Mutations of a 63-residue minibinder against a Spirulinaceae TIR domain-containing protein

The starting design is a helical minibinder that sits against a largely loop-built surface of its target, a TIR domain-containing protein from an unclassified member of the Spirulinaceae. All structures and binding outcomes described here are computed, not measured.

Target sequence: MAKRVFFSFHYQDALDFRASVVRNHWLNNPESQAAGFFEAPAWTATEPQDLARAKQLSDQALAGTSSTCVLIGTQTYQQPQVRYEIMRSIKNGNPVSGIHINSLKGRNGNTKSRGKNPFKYLGIEFSGSGYRAMLWELIDDRWQRYNELDRSFSYICQRVKPEQRGKFLELAALVPVRDWMVNAGYKNLAKWL

Starting design: MNNKYLSHLKGEFARFVRDNFNALLDAFERFLRERGITDLTVEEFMQRFVAFAREAYERYLRQ

In silico complex, binder last:
């Protein structure tokens, strides 16, 4: 069965080959497929029309994927493209997971500092009715509405369970995160994705 | 707005709903809560939301 996974990462982790190590392990199974911006970042522009184009490219690359894997380097948690791809994945219903990849040796032969868990910087709140999800991000130690999906901070979802209604959750409570080296990603990757 | 429950809306009403989506939802959810309406499918919730928004739009047009 072909399985297409979207890999979300800070482009520096593609430039230092860390993202490619994980992708290449995933692709060892010929039925496995990978999506993601390994050759060039989609999000290089700051102008509104260019940013809208970049979001469309992320949306297109996410289409047809069955899960999303965030490859976590040192600065990944801060990257607007990564935050957008996480939130779009959540709205699309993709399972999301994270893998710390800082302990892979990069192009220079060295590991690098562990980045923060990006899922601690993103949140979801469910309305009291349970039909509405409202999105949040943490910037400068303050939670702010996340307005980047379809120019809205909220969307209609299937009614959540009663215990989630009216609750705020950091995405870290919902998204498993592992470490490539500590958790033996080279043999467990397929079980994780 | 990429919402499968609203994709059939057209014209100025669709724009009104898009431009006021969160405010309309806030008011609609308050309306439901005040009346104790709790057992809707998502389809029923959205059908009632559209009717609620239509009434709001008609008031907006009279301004």
């Amino acid at each position: 069965m072909a399985k297409r996974v979207f890999f979300s990462f800070h482009y520096q982790d593609a430039l230092d080959f860390r993202a490619s190590v994980v992708r290449n392990h995933w692709l060892n199974n010929p039925e496995s497929q990978a999506a993601g911006f390994f050759e060039a970042p989609a999000w290089t522009a700051t102008e509104p029309q260019d940013l809208a184009r970049a979001k469309q490219l992320s949306d297109q690359a996410l289409a047809g994927t069955s899960s999303t894997c965030v490859l976590i380097g040192t600065q990944t948690y801060q990257q607007p493209q990564v935050r957008y791809e996480i939130m779009r994945s959540i709205k699309n219903g993709n399972p999301v997971s994270g893998i710390h990849i800082n302990s892979l040796k990069g192009r220079n032969g060295n590991t690098k500092s562990r980045g923060k868990n990006p899922f601690k910087y993103l949140g979801i709140e469910f309305s009291g009715s349970g039909y509405r999800a409202m999105l949040w991000e943490l910037i400068d130690d303050r939670w702010q509405r996340y307005n980047e999906l379809d120019r809205s901070f909220s969307y209609i979802c299937q009614r959540v369970k009663p215990e989630q209604r009216g609750k705020f959750l950091e995405l870290a409570a919902l998204v498993p995160v592992r470490d490539w080296m500590v958790n033996a990603g080279y043999k467990n990757l397929a079980k994780w994705l | 707005m990429n919402n499968k429950y609203l994709s059939h809306l057209k014209g100025e009403f669709a724009r009104f709903v898009r431009d006021n989506f969160n405010a309309l939802l806030d008011a609609f959810e308050r309306f439901l809560r005040e009346r104790g309406i709790t057992d809707l499918t998502v389809e029923e919730f959205m059908q009632r939301f559209v009717a609620f928004a239509r009434e709001a739009y008609e008031r907006y047009l009279r301004q």

The binder's first helix runs along the site. Its Asn22 hydrogen-bonds to target Arg132, Ser152 and Ser154 and rests against Phe153. Binder Asp26 and Glu29 form salt bridges with Arg132, and Glu29 also hydrogen-bonds to target Ser127 and Ser129. Binder Tyr5, Phe21, Leu25 and Met46 gather around target Ile156. Target Tyr131 meets the backbone of binder Leu40, in the connecting loop, along with Val42 and Phe45 of the second helix. Near the binder's N terminus, Asn2 and Tyr5 hydrogen-bond to target Asp150 and Gln158, respectively. Each mutant is made from and compared with the incumbent, the best design up to that point.

Swapping in F21L is predicted to leave a much weaker binder. Phe21, in the first helix, lies against target Ile156, and with leucine there the model finds no reliable placement for the binder. The smaller side chain may supply too little nonpolar contact in this particular sequence. The starting design remains the incumbent.

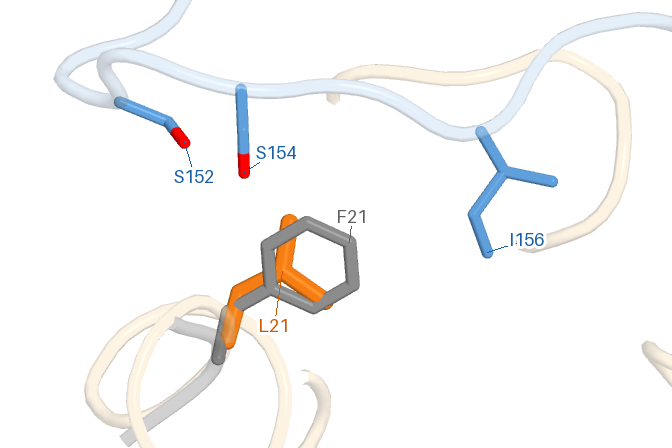
F21L beside target Ser152, Ser154 and Ile156, with the old side chain in gray, the new one in orange and target residues in blue. Dashes in these pictures mark polar contacts in a single prediction; the text follows the consensus of the predictions, so the two can differ.

For F21L/D39S, predicted binding deteriorates sharply. Binder Asp39, in the connecting loop, only grazes target Arg159, and replacing it with serine does not rescue the leucine mutant, which again has no dependable docking. F21L alone is enough to produce this result, so little is learned about position 39.

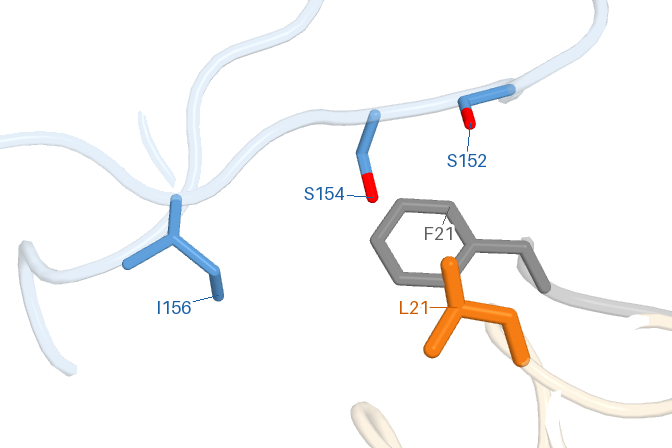
F21L with target Ser152, Ser154 and Ile156.

With N22P in place, the binder is predicted to underperform the incumbent by a wide margin. No convincing complex forms. Proline cannot reproduce the side-chain hydrogen bonds that Asn22 makes in the pocket around target Arg132, Ser152 and Ser154, and it tends to distort a helix. Either effect could account for the loss.

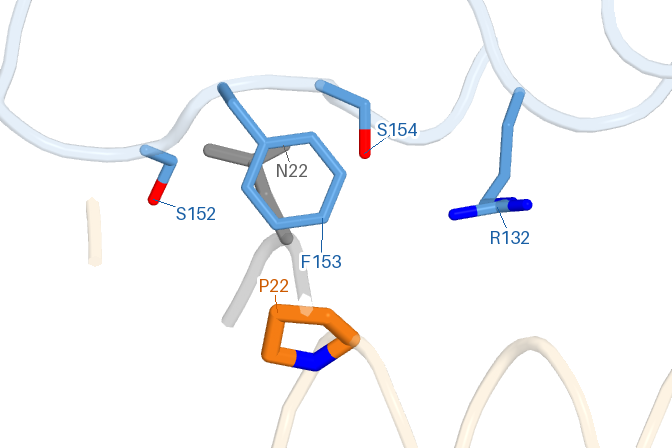
N22P with target Arg132, Ser152, Phe153 and Ser154.

After N3V, the binder shows approximate parity with the incumbent in predicted affinity. Asn3, in the N-terminal loop, just brushes target Ile156, and valine makes no lasting contact. Binder Asn2 gains a hydrogen bond to the Ile156 backbone while Val42 loses touch with target Tyr131. Position 3 seems to contribute little in this background, and the mutation is not kept.

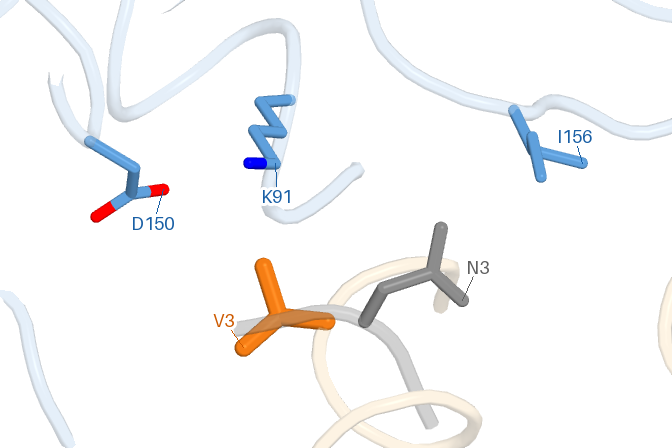
N3V with target Lys91, Asp150 and Ile156.

The N3D/R18E/N22D mutant has stronger computed binding than the incumbent. Binder Asp22 forms a salt bridge with target Arg132, hydrogen-bonds to the backbones of Phe153 and Ser154, and keeps a hydrogen bond to the Ser154 side chain. Asp3 settles against target Ile156, and Glu18 lightly touches Arg151, whereas Arg18 had no steady partner. Binder Asp19 also gains a salt bridge with Arg151, and Phe21 reaches Ser152. All three mutations make the binder more negative, which plausibly suits a site bearing Arg132 and Arg151, but their individual shares are unknown. This mutant becomes the incumbent.

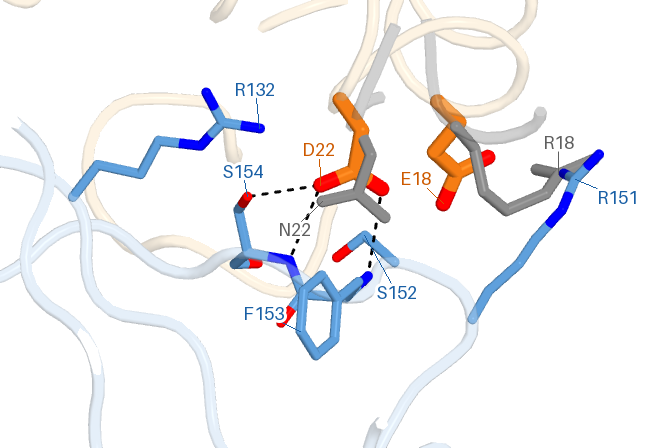
N22D and R18E with target Arg132, Arg151, Ser152, Phe153 and Ser154.

The predicted affinity of D22E/F45L is far lower than that of the incumbent. Glu22 retains the bonds made by Asp22 and adds one to target Ser152, while Leu45, in the second helix, keeps the contact with Tyr131 and also reaches Ile156. Around them the interface shifts. Binder Asp3 leaves Ile156 for a salt bridge with target Lys91, Phe21 loses Ile156 as Phe28 gains it, and Leu25 trades Arg132 for Ser154. The longer acid or the missing aromatic ring may worsen the fit, but the contacts do not clearly explain so large a loss.

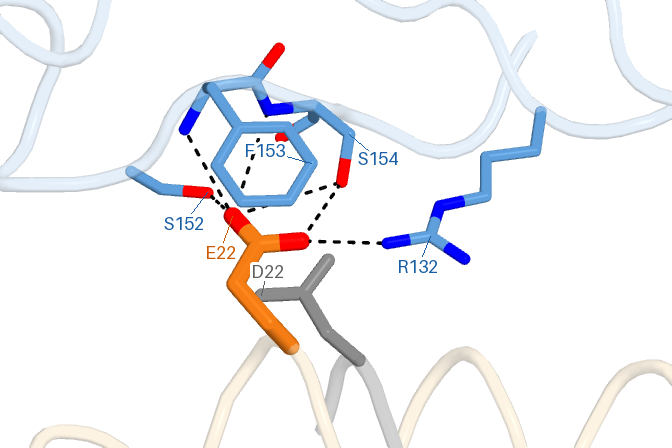
D22E with target Arg132, Ser152, Phe153 and Ser154.

Introducing L40S is expected to weaken the binder greatly. The model can no longer place it with confidence. Leu40 hydrogen-bonds to target Tyr131 through its backbone, which serine could in principle also do. The leucine side chain may therefore act indirectly, holding the connecting loop in the shape that presents this bond.

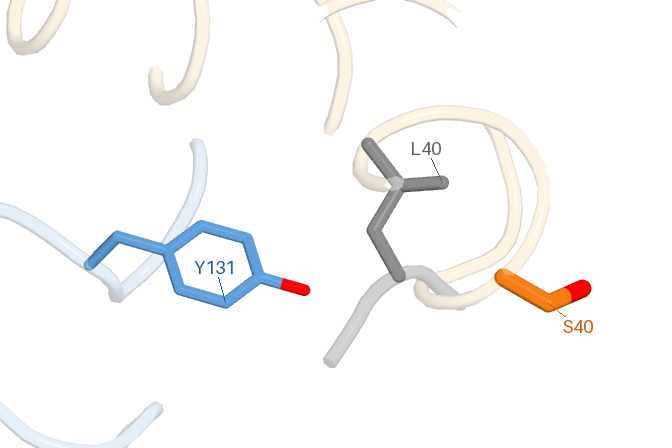
L40S near target Tyr131, with the mutant superposed on the incumbent's pose.

For N2S/F21L, predicted binding improves over the incumbent. Binder Ser2 sits against target Asp150, which Asn2 had come to touch only faintly. Leu21 keeps the contact with Ser152 but gives up those of Phe21 with Ser154 and Ile156. The N-terminal loop engages more closely: Asp3 hydrogen-bonds to the Ile156 backbone, Leu6 meets Ile156 and Tyr5 meets Cys157. Binder Val42 and Met46 lose their contacts with Tyr131 and Ile156, respectively. F21L was predicted to be very harmful in the starting design, so its effect apparently depends on context, perhaps on Ser2 or the added acids. Both mutations are carried forward.

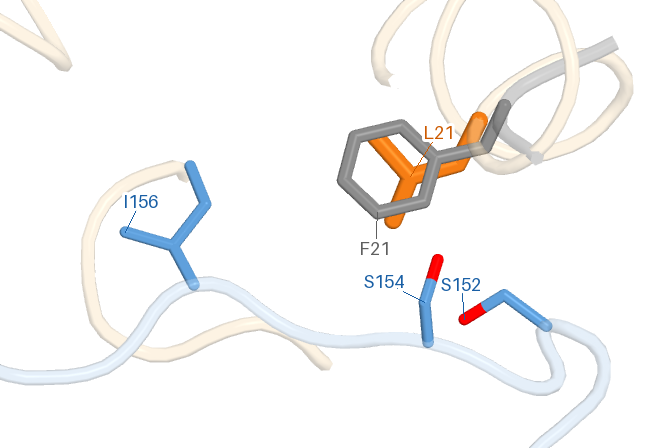
F21L alongside target Ser152, Ser154 and Ile156.

With R15E in place, the binder is predicted to outperform the incumbent. Arg15, in the first helix, has no stable target contact, whereas Glu15 forms a salt bridge with target Arg151, and binder Glu18 now lies against the same arginine. The gain belongs to this single mutation and most likely comes from replacing a like charge near Arg151 with an opposite one. It is retained.

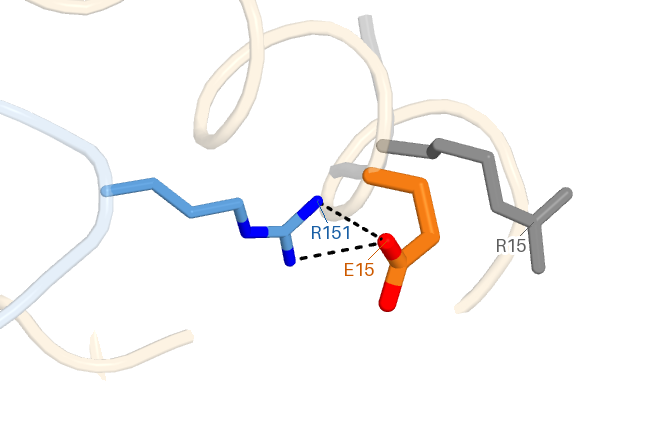
R15E with target Arg151.

After E12P/F16Y/F49L, the expected affinity is about level with the incumbent's. Positions 12 and 16 of the first helix make no persistent target contact before or after mutation, and Leu49 in the second helix skims target Ile156 just as Phe49 does. Binder Leu25 loses its contact with Ile156 at no evident net cost. The peripheral location of these mutations probably explains the tolerance, and the incumbent is unchanged.

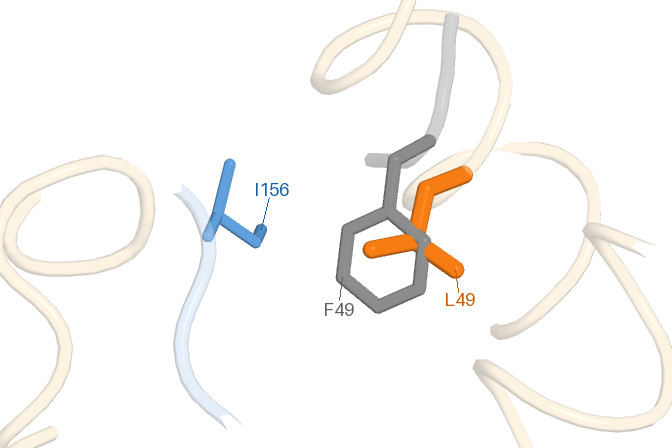
F49L with target Ile156.

The D3E/L6Q/T38S mutant has much weaker modelled binding than the incumbent. Binder Asp3 and Leu6 both engage target Ile156, but neither Glu3 nor Gln6 holds on to the target. Binder Ser2 also loses Asp150, and Tyr5 loses Cys157. Ser38, in the connecting loop, gains only glancing contacts with target Tyr131 and Arg159, where Thr38 had no steady partner. A loosened N-terminal loop is the likely cause, although no single mutation can be blamed.

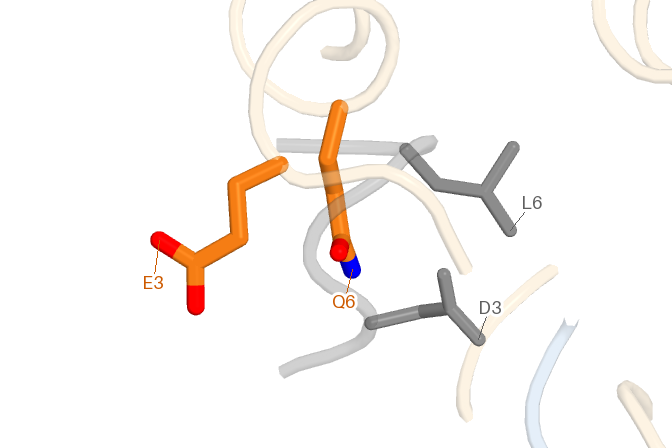
D3E and L6Q, with the incumbent superposed on the mutant's pose and no target residue near enough to be drawn.

The predicted affinity of E12P/M46A is higher than that of the incumbent. Pro12, like Glu12, stays clear of the target. Met46 in the second helix no longer has a steady contact, and Ala46 only just reaches target Ile156. The contacts do not explain the gain. E12P also appeared in a roughly neutral mutant, but neither mutation is tested alone. Both enter the incumbent.

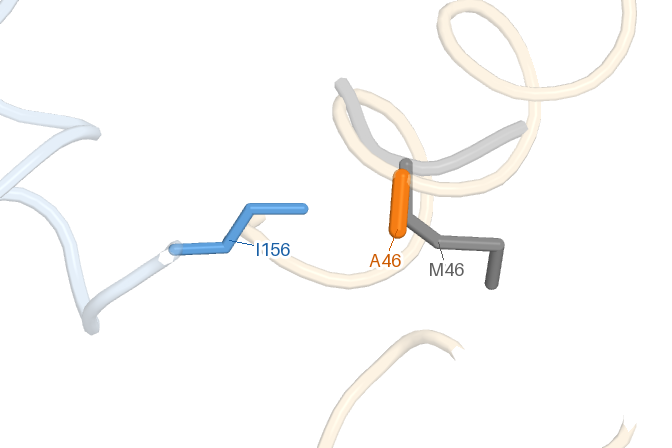
M46A with target Ile156.

Swapping in E29K is predicted to make a far weaker binder. Binder Glu29 hydrogen-bonds to target Ser127 and Ser129 and pairs with Arg132, and the lysine mutant yields no trustworthy complex. Reversing the charge removes a hydrogen-bond acceptor and puts a cation next to the arginine, which probably explains the loss.

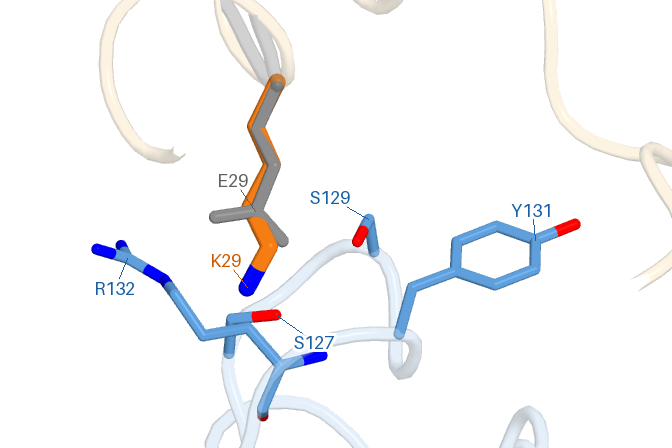
E29K near target Ser127, Ser129, Tyr131 and Arg132, with the mutant superposed on the incumbent's pose.

For L6I/V42R, computed binding falls steeply relative to the incumbent. Binder Val42 touches target Gln158, while Arg42 hydrogen-bonds to it and extends across Ile156 and Cys157. Binder Glu18 gains a salt bridge with Arg151, and the Asp22 backbone gains a hydrogen bond to Arg132. However, Ile6 has only a tenuous contact with Ile156, binder Asp3 and Tyr5 no longer lie against that residue, and Ser2 leaves Asp150. The bulky arginine or the branched isoleucine may displace the N-terminal loop, at a cost the new bonds do not repay.

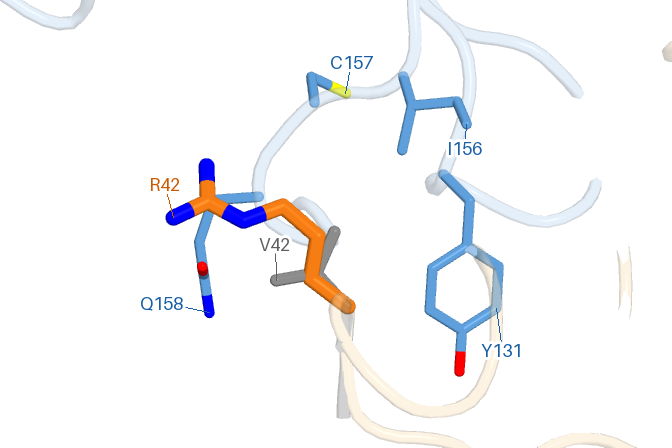
V42R with target Tyr131, Ile156, Cys157 and Gln158.

With D3V/D22M in place, the binder is predicted to fall well short of the incumbent. No reliable binding mode emerges. The mutant replaces both Asp3, which bonds to the backbone of target Ile156, and Asp22, which bonds to Phe153 and Ser154. Methionine is a poor substitute in that polar pocket and is the likelier culprit, since valine at position 3 was tolerated earlier. That test, however, preceded the closer engagement of the N-terminal loop.

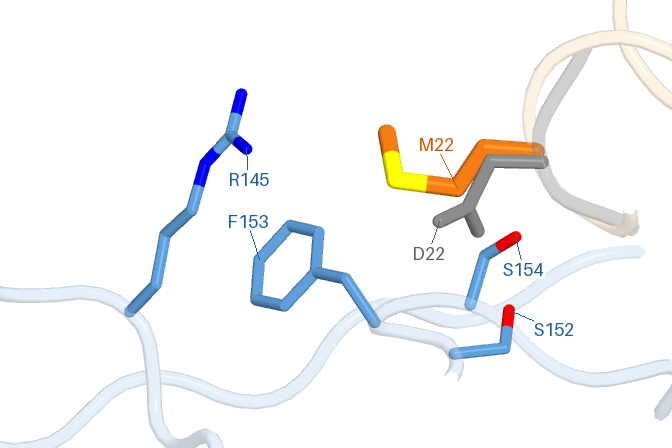
D22M with target Arg145, Ser152, Phe153 and Ser154.

After F45I, the binder shows a large loss in predicted affinity. Binder Phe45 spans target Tyr131 and Ile156, and the isoleucine mutant cannot be docked with confidence. The broad aromatic ring may fill this space, or support the binder's own core, in a way that a smaller aliphatic group cannot. The poor prediction for D22E/F45L is consistent with this reading.

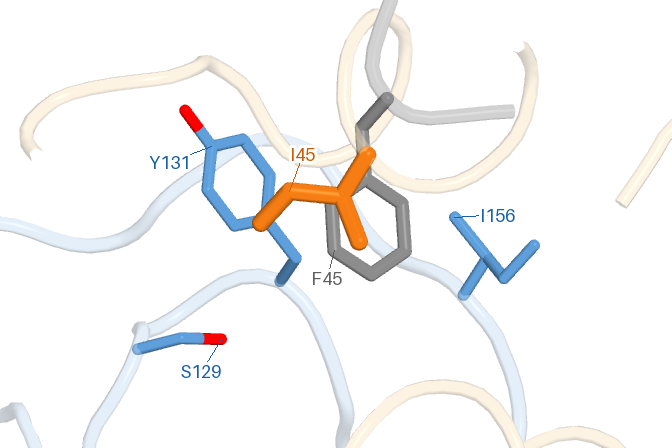
F45I near target Ser129, Tyr131 and Ile156, with the mutant superposed on the incumbent's pose.

The L6F/E18D mutant has far weaker computed binding than the incumbent. Phe6 keeps the contact of Leu6 with target Ile156, and Asp18 adds a salt bridge to the contact of Glu18 with Arg151. Binder Ser2 gains a hydrogen bond to Asp150, while Asp3 no longer rests against Ile156. These changes do not account for the size of the drop, although Asp3 also loses this contact in the other mutants at position 6.

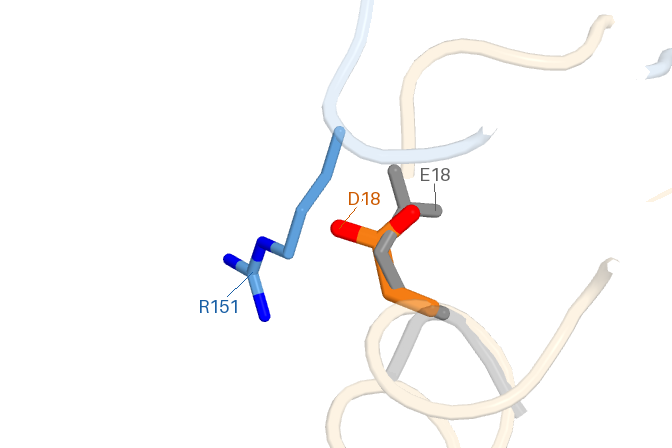
E18D with target Arg151.

The predicted affinity of K4M/E18D/E29Q is much lower than that of the incumbent. The binder adopts a different pose. Binder Lys4 had brushed target Asn92, but Met4 lies against target Gln12 and Leu15. Asp18 grazes target Glu39 instead of Arg151, and Gln29 abandons Ser127, Ser129 and Arg132 to hydrogen-bond to target Arg23 and touch Asn24. Losing the negative charge at position 29 is a plausible cause, given E29K, but the other two mutations may contribute.

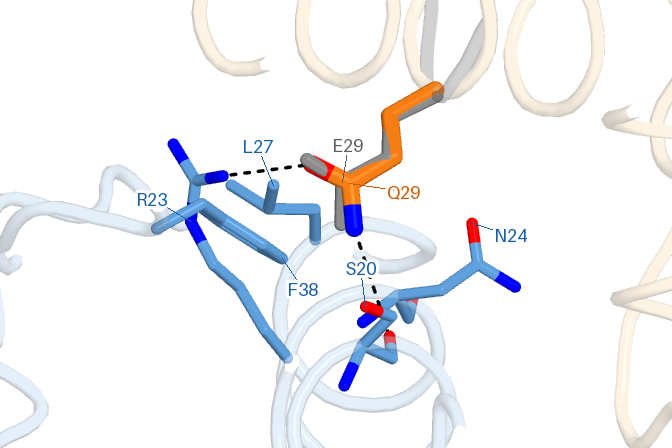
E29Q near target Ser20, Arg23, Asn24, Leu27 and Phe38, with the incumbent superposed on the mutant's pose.

The best design overall carries N2S/N3D/E12P/R15E/R18E/F21L/N22D/M46A. Its modelled interface is confident, and it is predicted to bind far better than the starting design.

Final design: MSDKYLSHLKGPFAEFVEDNLDALLDAFERFLRERGITDLTVEEFAQRFVAFAREAYERYLRQ

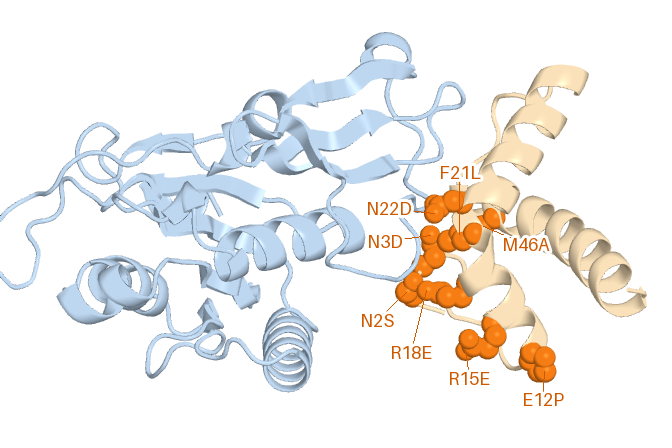
The whole final complex, with the target in pale blue, the binder in pale orange and side chains that differ from the start as orange spheres.

For this target, the predictions favor an acidic face on the binder's first helix. Glu15, Glu18 and Asp19 surround target Arg151, while Asp26 and Glu29 pair with Arg132, and Glu29 also bonds to Ser127 and Ser129. Position 22 appears to need a short polar side chain, with aspartate bonding to target Phe153 and Ser154 in the best design. The predictions also favor nonpolar cover for target Ile156 from binder Tyr5, Leu6, Leu25 and Phe45, with Ser2 and Asp3 helping to seat the N-terminal loop. Target Tyr131 is best served by an aromatic ring at binder position 45 and a connecting loop that retains Leu40. Leucine at position 21 is favored only in the later background.

The clearest things to avoid, each predicted to be damaging on its own, are proline at binder position 22, lysine at 29, serine at 40 and isoleucine at 45. Longer side chains at 22, replacements of Leu6, aspartate at 18 and arginine at 42 are also suspect, though they appear only in combinations. Extra salt bridges or hydrogen bonds do not ensure better predicted binding, particularly when the N-terminal loop loses its hold on target Ile156.